Engineer: The target is the RNA-binding protein KhpA: MQAFLEFVVKELVDEPEAVSVTPAERGGLTVYEVRVARQDAGKIIGRRGGTIQAIRSVLQVGAAKAGRRCTVDLVEDDLVEDK

The starting minibinder is: GLEIYEFEIKVGGERITFEVELPASKKSRRLAKELAELLEEAAKRDEGVREMLKLFKKNPKLFQQYVEDFVESQ

Folding the sequences together gives this model.
Amino acid sequence: MQAFLEFVVKELVDEPEAVSVTPAERGGLTVYEVRVARQDAGKIIGRRGGTIQAIRSVLQVGAAKAGRRCTVDLVEDDLVEDK
Amino acid sequence: GLEIYEFEIKVGGERITFEVELPASKKSRRLAKELAELLEEAAKRDEGVREMLKLFKKNPKLFQQYVEDFVESQ
């Protein structure tokens, strides 16, 4: 599903060259970490999170057949934890 | 060789048809049928699946890639 995610995310954003998709494993769950240019984040999330949830939904359909779970998260670089 | 597989998925009383190119194999035919059934069932209970099917209809290349990735993961 990494190639599908790269393809769909690149179609949604203004800066496709900034797009990266990295799988991260958490036991039985694969989390695809998506990074985009900051101005493109809203395009991936969509109104009320509707776009990213739609992407998650079809990922789950494919993964369930293989007995796996997967999802997608939009990741921001350089996160600074507030105290 | 490659063969064209027609996906027919019923959404809200409508039938949406997709065409996907896959290797001509028994595995590809089985997986294509199974995926069509999975998507149809999911679309009954998941609005996100219905929204993605509409996007796939507007951009068939996205659906082609989705199916290729599904088949390769099996």

Analyst: Every structure and binding outcome here comes from computation, not experiment.

Engineer: Take lysine in place of binder Glu34, which salt-bridges target Lys65, and leucine in place of Phe70, which rests against target Gly62 and Lys65. Is predicted binding worse than for the starting design, our reference?

Analyst: Yes, worse. Leu70 touches target Met1 and Gly62. Lys34 meets target Lys65 without a salt bridge, so like charges may contribute.

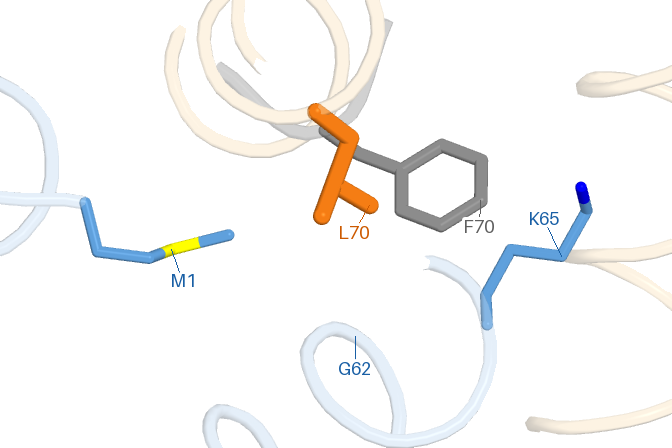
Leucine (orange) stands in place of Phe70 (gray) beside target Met1, Gly62 and Lys65 (blue). Dashes in these pictures mark polar contacts in a single prediction; the text goes by what most predictions agree on, which may be fewer bonds.

Engineer: Consider methionine in place of Leu55, which grazes target Val8, and alanine in place of Gln65, which contacts target Ala3, Phe4 and Phe7. Is this candidate a stronger predicted partner?

Analyst: No, an equivalent one. Ala65 keeps only target Phe4, while Met55 reaches target Leu12, perhaps compensating.

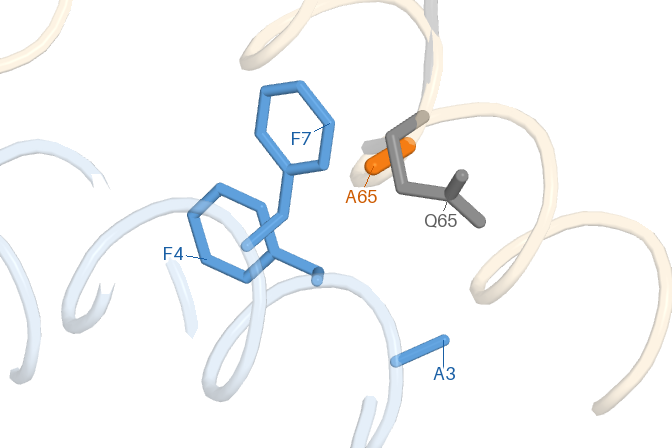
Alanine replaces Gln65 near target Ala3, Phe4 and Phe7.

Engineer: Histidine goes in place of Leu39, against target Val61, and leucine in place of Lys61, which brushes target Phe7. Beneficial, detrimental or neutral?

Analyst: Strongly detrimental, as modelled. No reliable binding arrangement emerges, so contacts cannot explain why.

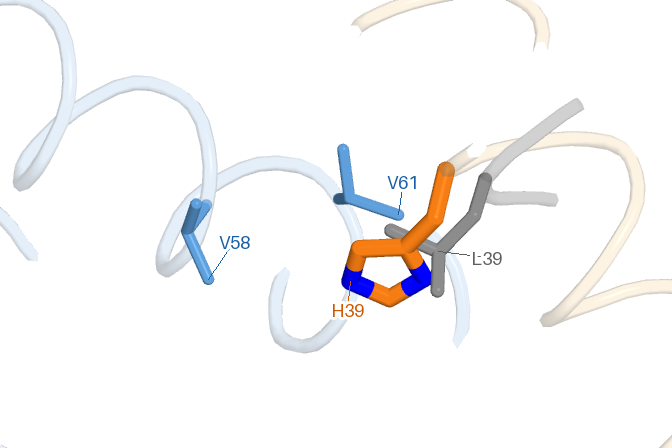
Histidine replaces Leu39 near target Val58 and Val61.

Engineer: Is predicted binding worse with tryptophan in place of Val49, which touches target Ser57, and tyrosine in place of Phe56, which touches target Phe4?

Analyst: Yes, far worse. The binder's placement becomes uncertain; tryptophan may be too bulky here.

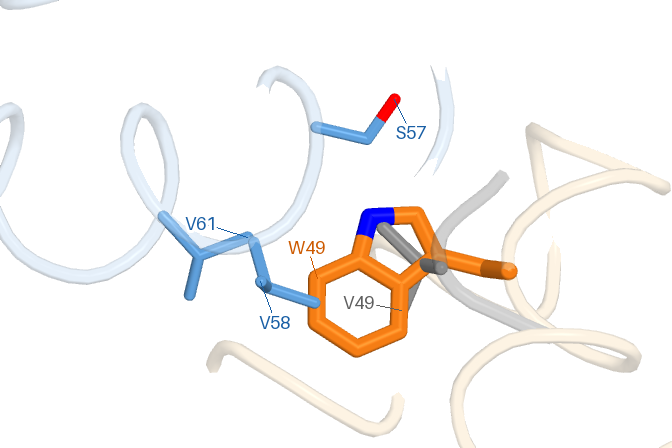
Tryptophan replaces Val49, overlaid on the reference pose near target Ser57, Val58 and Val61.

Engineer: Is a stronger partner expected from phenylalanine in place of that same Val49, plus asparagine in place of Gly48, which skims target Ala54 and Ser57?

Analyst: No, a much weaker one is predicted, with no dependable pose. Both swaps add bulk, possibly crowding the target helix.

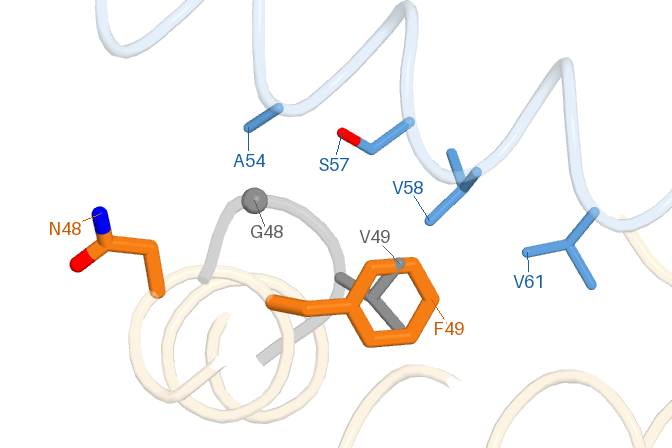
Phenylalanine replaces Val49 and asparagine Gly48, overlaid on the reference pose near target Ala54 and Ser57.

Engineer: How would you label asparagine in place of Ser28, which lacks steady target contact, with arginine in place of Lys61, just touching target Phe7?

Analyst: Neutral, by prediction. Arg61 settles against target Phe7 without evident benefit.

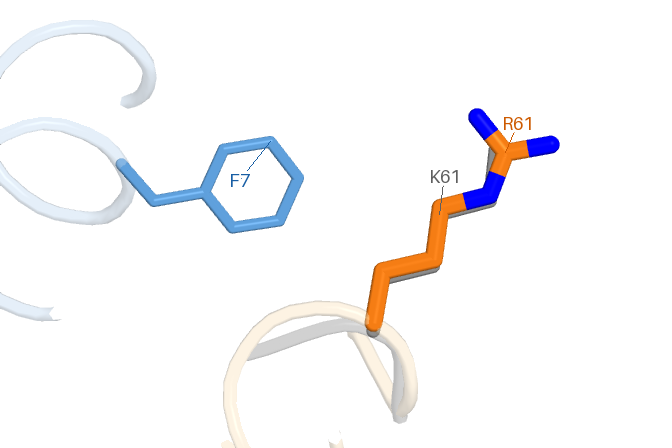
Arginine replaces Lys61 beside target Phe7.

Engineer: Asparagine goes in place of Leu39, against target Val61, and isoleucine in place of Met52, against target Ala54, Ile55 and Val58. Is modelled binding worse?

Analyst: Yes, worse, though those contacts persist. Polar asparagine may suit the target's valine poorly, or branched isoleucine may fit awkwardly.

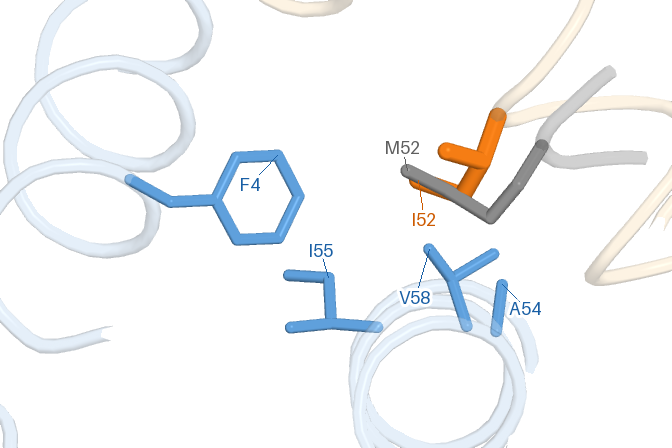
Isoleucine replaces Met52 near target Ala54, Ile55 and Val58.

Engineer: Take isoleucine in place of Gly48, grazing target Ala54 and Ser57, and glutamine in place of Phe70, against target Gly62 and Lys65. A stronger predicted partner?

Analyst: No, a far weaker one that cannot be placed confidently. Crowding at 48 or lost hydrophobic packing at 70 could be responsible.

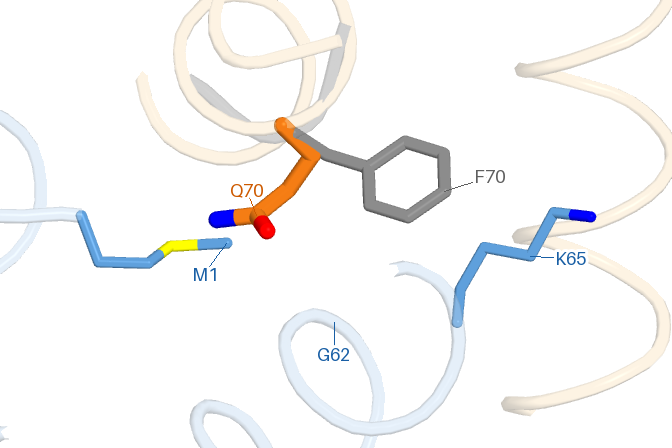
Glutamine replaces Phe70, overlaid on the reference pose near target Met1, Gly62 and Lys65.

Engineer: Which label fits methionine in place of Phe63, without consistent target contact, plus alanine in place of Gln65, against target Ala3, Phe4 and Phe7?

Analyst: Neutral, as computed. Met63 stays off the interface, and Ala65 touches both target phenylalanines, suggesting the glutamine is dispensable.

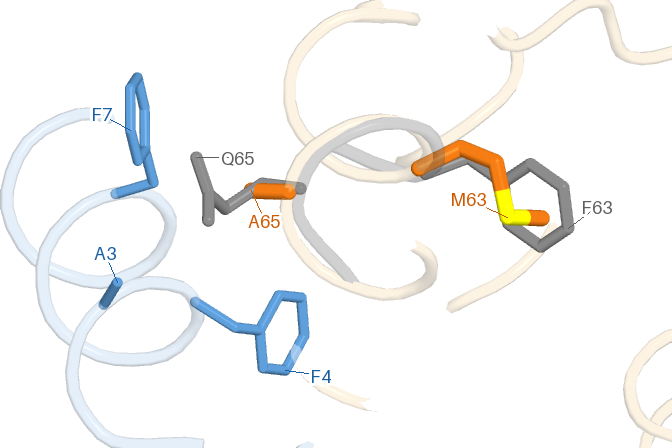
Alanine replaces Gln65 and methionine Phe63, shown with target Ala3, Phe4 and Phe7.

Engineer: This candidate has arginine in place of Lys61, brushing target Phe7; methionine in place of Leu62, against target Phe7, Val8 and Glu11; and glutamate in place of Ser73, without steady contact. Is predicted binding worse?

Analyst: No, it's better, and this becomes the reference. Arg61 leans on target Phe7, Met62 keeps leucine's partners, and Glu73 hydrogen-bonds to the backbone of target Met1. Arginine showed no benefit earlier, so the new bond or methionine's flexibility probably matters more.

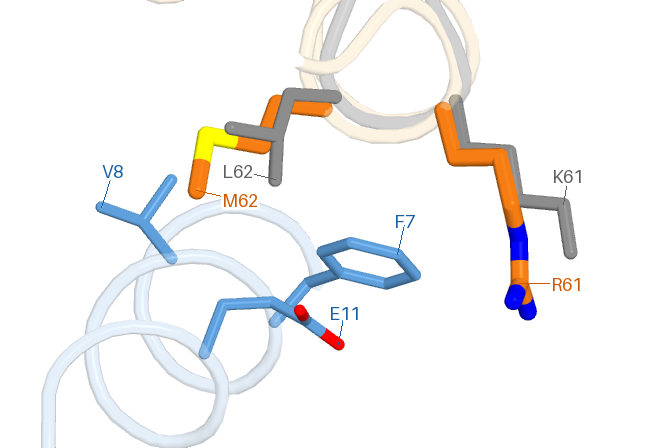
Methionine replaces Leu62 and arginine Lys61 near target Phe7, Val8 and Glu11.

Engineer: Consider alanine in place of Met52, against target Ala54, Ile55 and Val58, and methionine in place of Leu55, now without steady contact. A stronger partner?

Analyst: Yes, a stronger one is predicted, and both swaps join the reference. Ala52 retains target Ala54 and Val58, while Met55 grazes target Thr51 and Ile55. The contacts don't explain the gain, though a smaller residue may ease the fit.

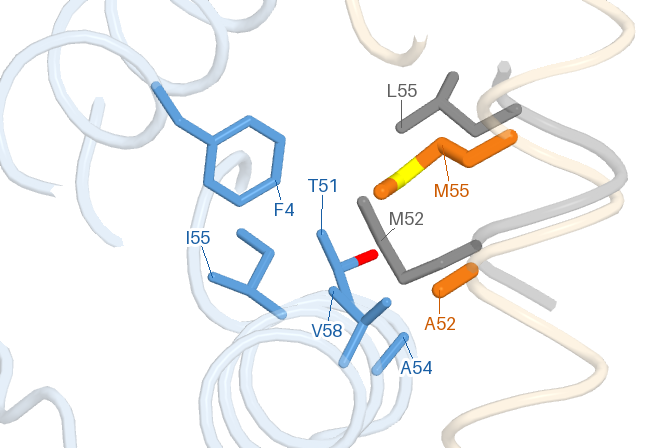
Alanine replaces Met52 and methionine Leu55 near target Thr51, Ala54, Ile55 and Val58.

Engineer: Choose a label for glutamate in place of Leu38, against target Lys65, with valine in place of Phe70, against target Gly62 and Lys65.

Analyst: Beneficial, by prediction, making this the reference. Glu38 adds a salt bridge to target Lys65, and Val70 keeps phenylalanine's partners while reaching target Met1. Binder Asp69 and Gln74 gain hydrogen bonds to the target backbone at Met1 and Lys65, respectively. Charge pairing and a compact hydrophobic side chain may both help.

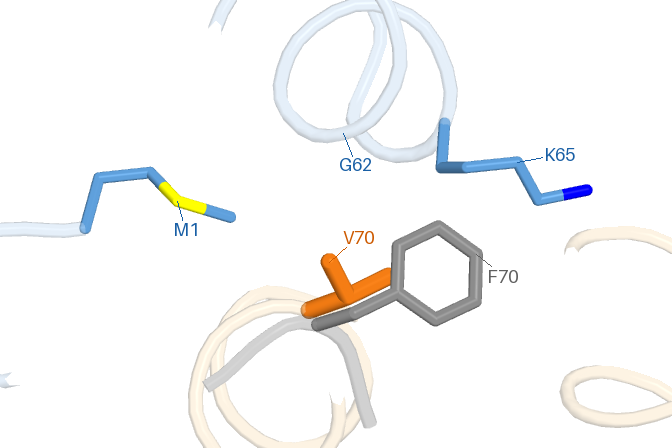
Valine replaces Phe70 near target Met1, Gly62 and Lys65.

Engineer: Glutamine goes in place of Glu38, paired with target Lys65, and tyrosines in place of Val49, against target Ser57, and Phe56, against target Phe4 and Val58. Is computed binding worse?

Analyst: Yes, far worse. Gln38 loses the salt bridge, while Tyr56 keeps its neighbours. Tyr49 spreads across target Ser57, Val58 and Val61, apparently displacing binder Leu39 and Ala52 from those valines.

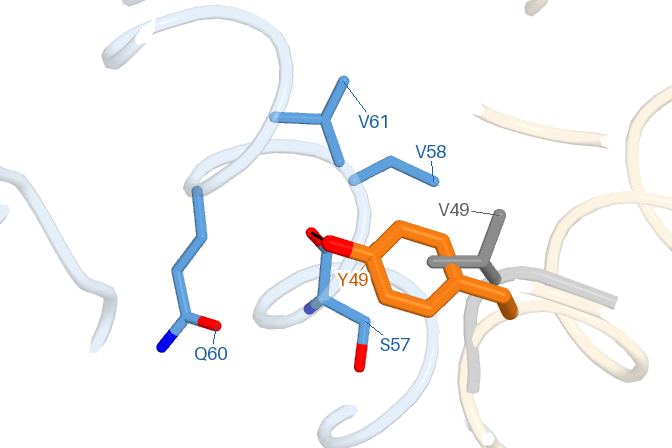
Tyrosine replaces Val49 near target Ser57, Val58 and Val61.

Engineer: Take proline in place of Glu34, salt-bridged to target Lys65, and aspartate in place of Phe56, against target Phe4 and Val58. A stronger predicted partner?

Analyst: No, a much weaker one, with no trustworthy pose. Proline may disrupt the binder's first helix, and aspartate would bring charge to a hydrophobic patch.

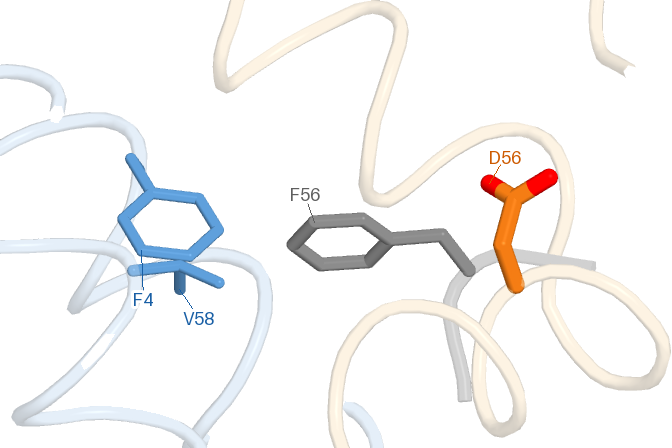
Aspartate replaces Phe56 near target Phe4 and Val58.

Engineer: What label suits arginine in place of Gln65, against target Ala3 and Phe4, with glutamate in place of Asp69, which hydrogen-bonds to the target backbone at Met1, Ala3 and Phe4?

Analyst: Detrimental, as modelled. Arg65 contacts target Phe4 and Phe7. Glu69 hydrogen-bonds only to target Met1, suggesting it is too long to cap the start of that helix.

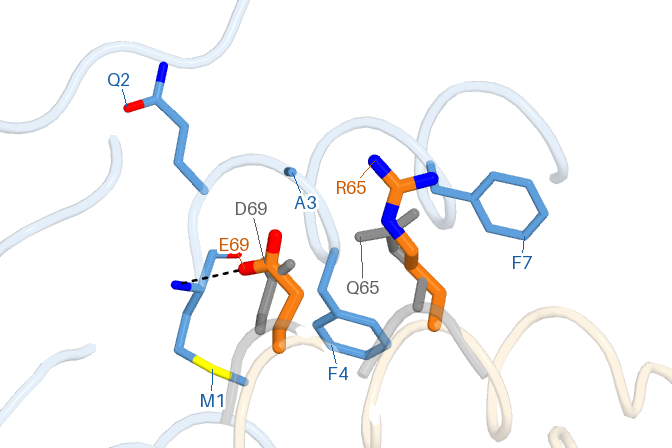
Glutamate replaces Asp69 and arginine Gln65 near target Met1, Ala3, Phe4 and Phe7.

Engineer: Consider valine in place of Ala52, against target Ala54 and Val58; leucine in place of Phe56, against target Phe4 and Val58; and lysine in place of Asn59, hydrogen-bonded to target Glu11. Is predicted binding worse?

Analyst: Yes, far worse, and the binder shifts. Val52 keeps its neighbours, but Leu56 trades target Val58 for Phe7, and Lys59 also meets target Phe7. Hydrogen bonds to target Glu11 and Ser57 disappear, so the repacking probably unsettles the wider interface.

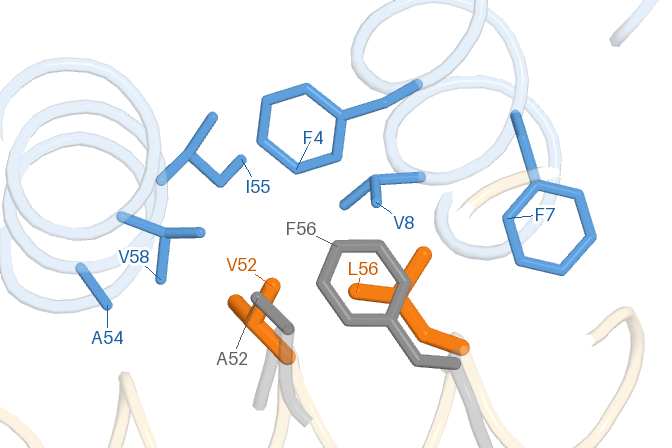
Valine replaces Ala52 and leucine Phe56 near target Phe4, Phe7 and Val58, with the old binder overlaid on the new pose.

Engineer: Isoleucines go in place of Leu39, against target Val61, and Ala52, against target Ala54 and Val58, with aspartate in place of Glu51, grazing target Ala54. A stronger predicted partner?

Analyst: No, a weaker one. Ile39 only skims the target, Asp51 has no steady contact, and Ile52 keeps alanine's partners. Binder Asp46 and Val49 leave target Ser57, and binder Phe56 leaves target Val58, perhaps reflecting bulk at 52.

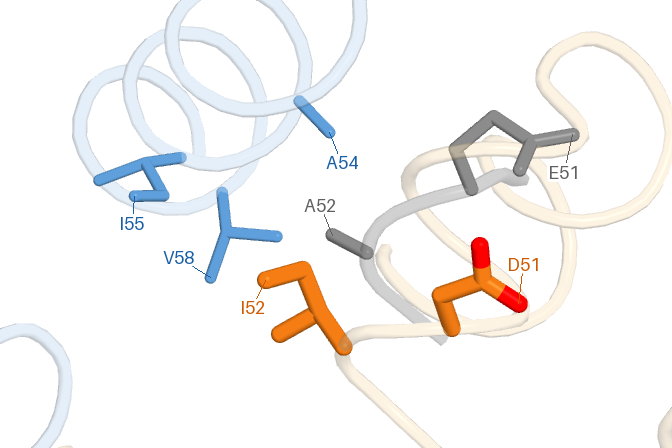
Isoleucine replaces Ala52 and aspartate Glu51 near target Ala54, Ile55 and Val58.

Engineer: Which candidate is best overall?

Analyst: The reference carrying Glu38, Ala52, Met55, Arg61, Met62, Val70 and Glu73. It has a confidently modelled interface and far better predicted binding than the start: GLEIYEFEIKVGGERITFEVELPASKKSRRLAKELAEELEEAAKRDEGVREALKMFKKNPRMFQQYVEDVVEEQ

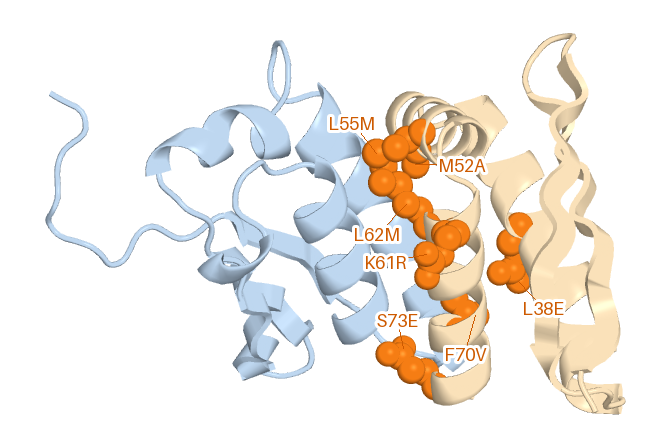
The final complex shows the target in pale blue, the binder in pale orange and changed side chains as orange spheres.

Engineer: What does this target want from a binder?

Analyst: Swaps came in groups, so individual preferences are inferred. Along the target helix from Ala54 to Gly62, the predictions favor hydrophobic binder residues of the proper size: leucine at 39, valine at 49 and 70, and alanine at 52. Aromatic binder Phe56 and Tyr66 span target Phe4 and Val58, though Tyr66 was never varied, and binder Met62 covers target Phe7 and Val8.

Around that core, they favor binder glutamates at 34 and 38 facing target Lys65, and short Asp69 plus Glu73 bonding to the target's N-terminal backbone. Binder Asp46 and Asn59 supply hydrogen bonds to target Ser57 and Glu11.

In the binder, they disfavor enlarging Gly48, aromatics at 49, branched residues at 52, polar residues at 39 or 70, replacing Phe56, lengthening Asp69, and lysine or proline at 34.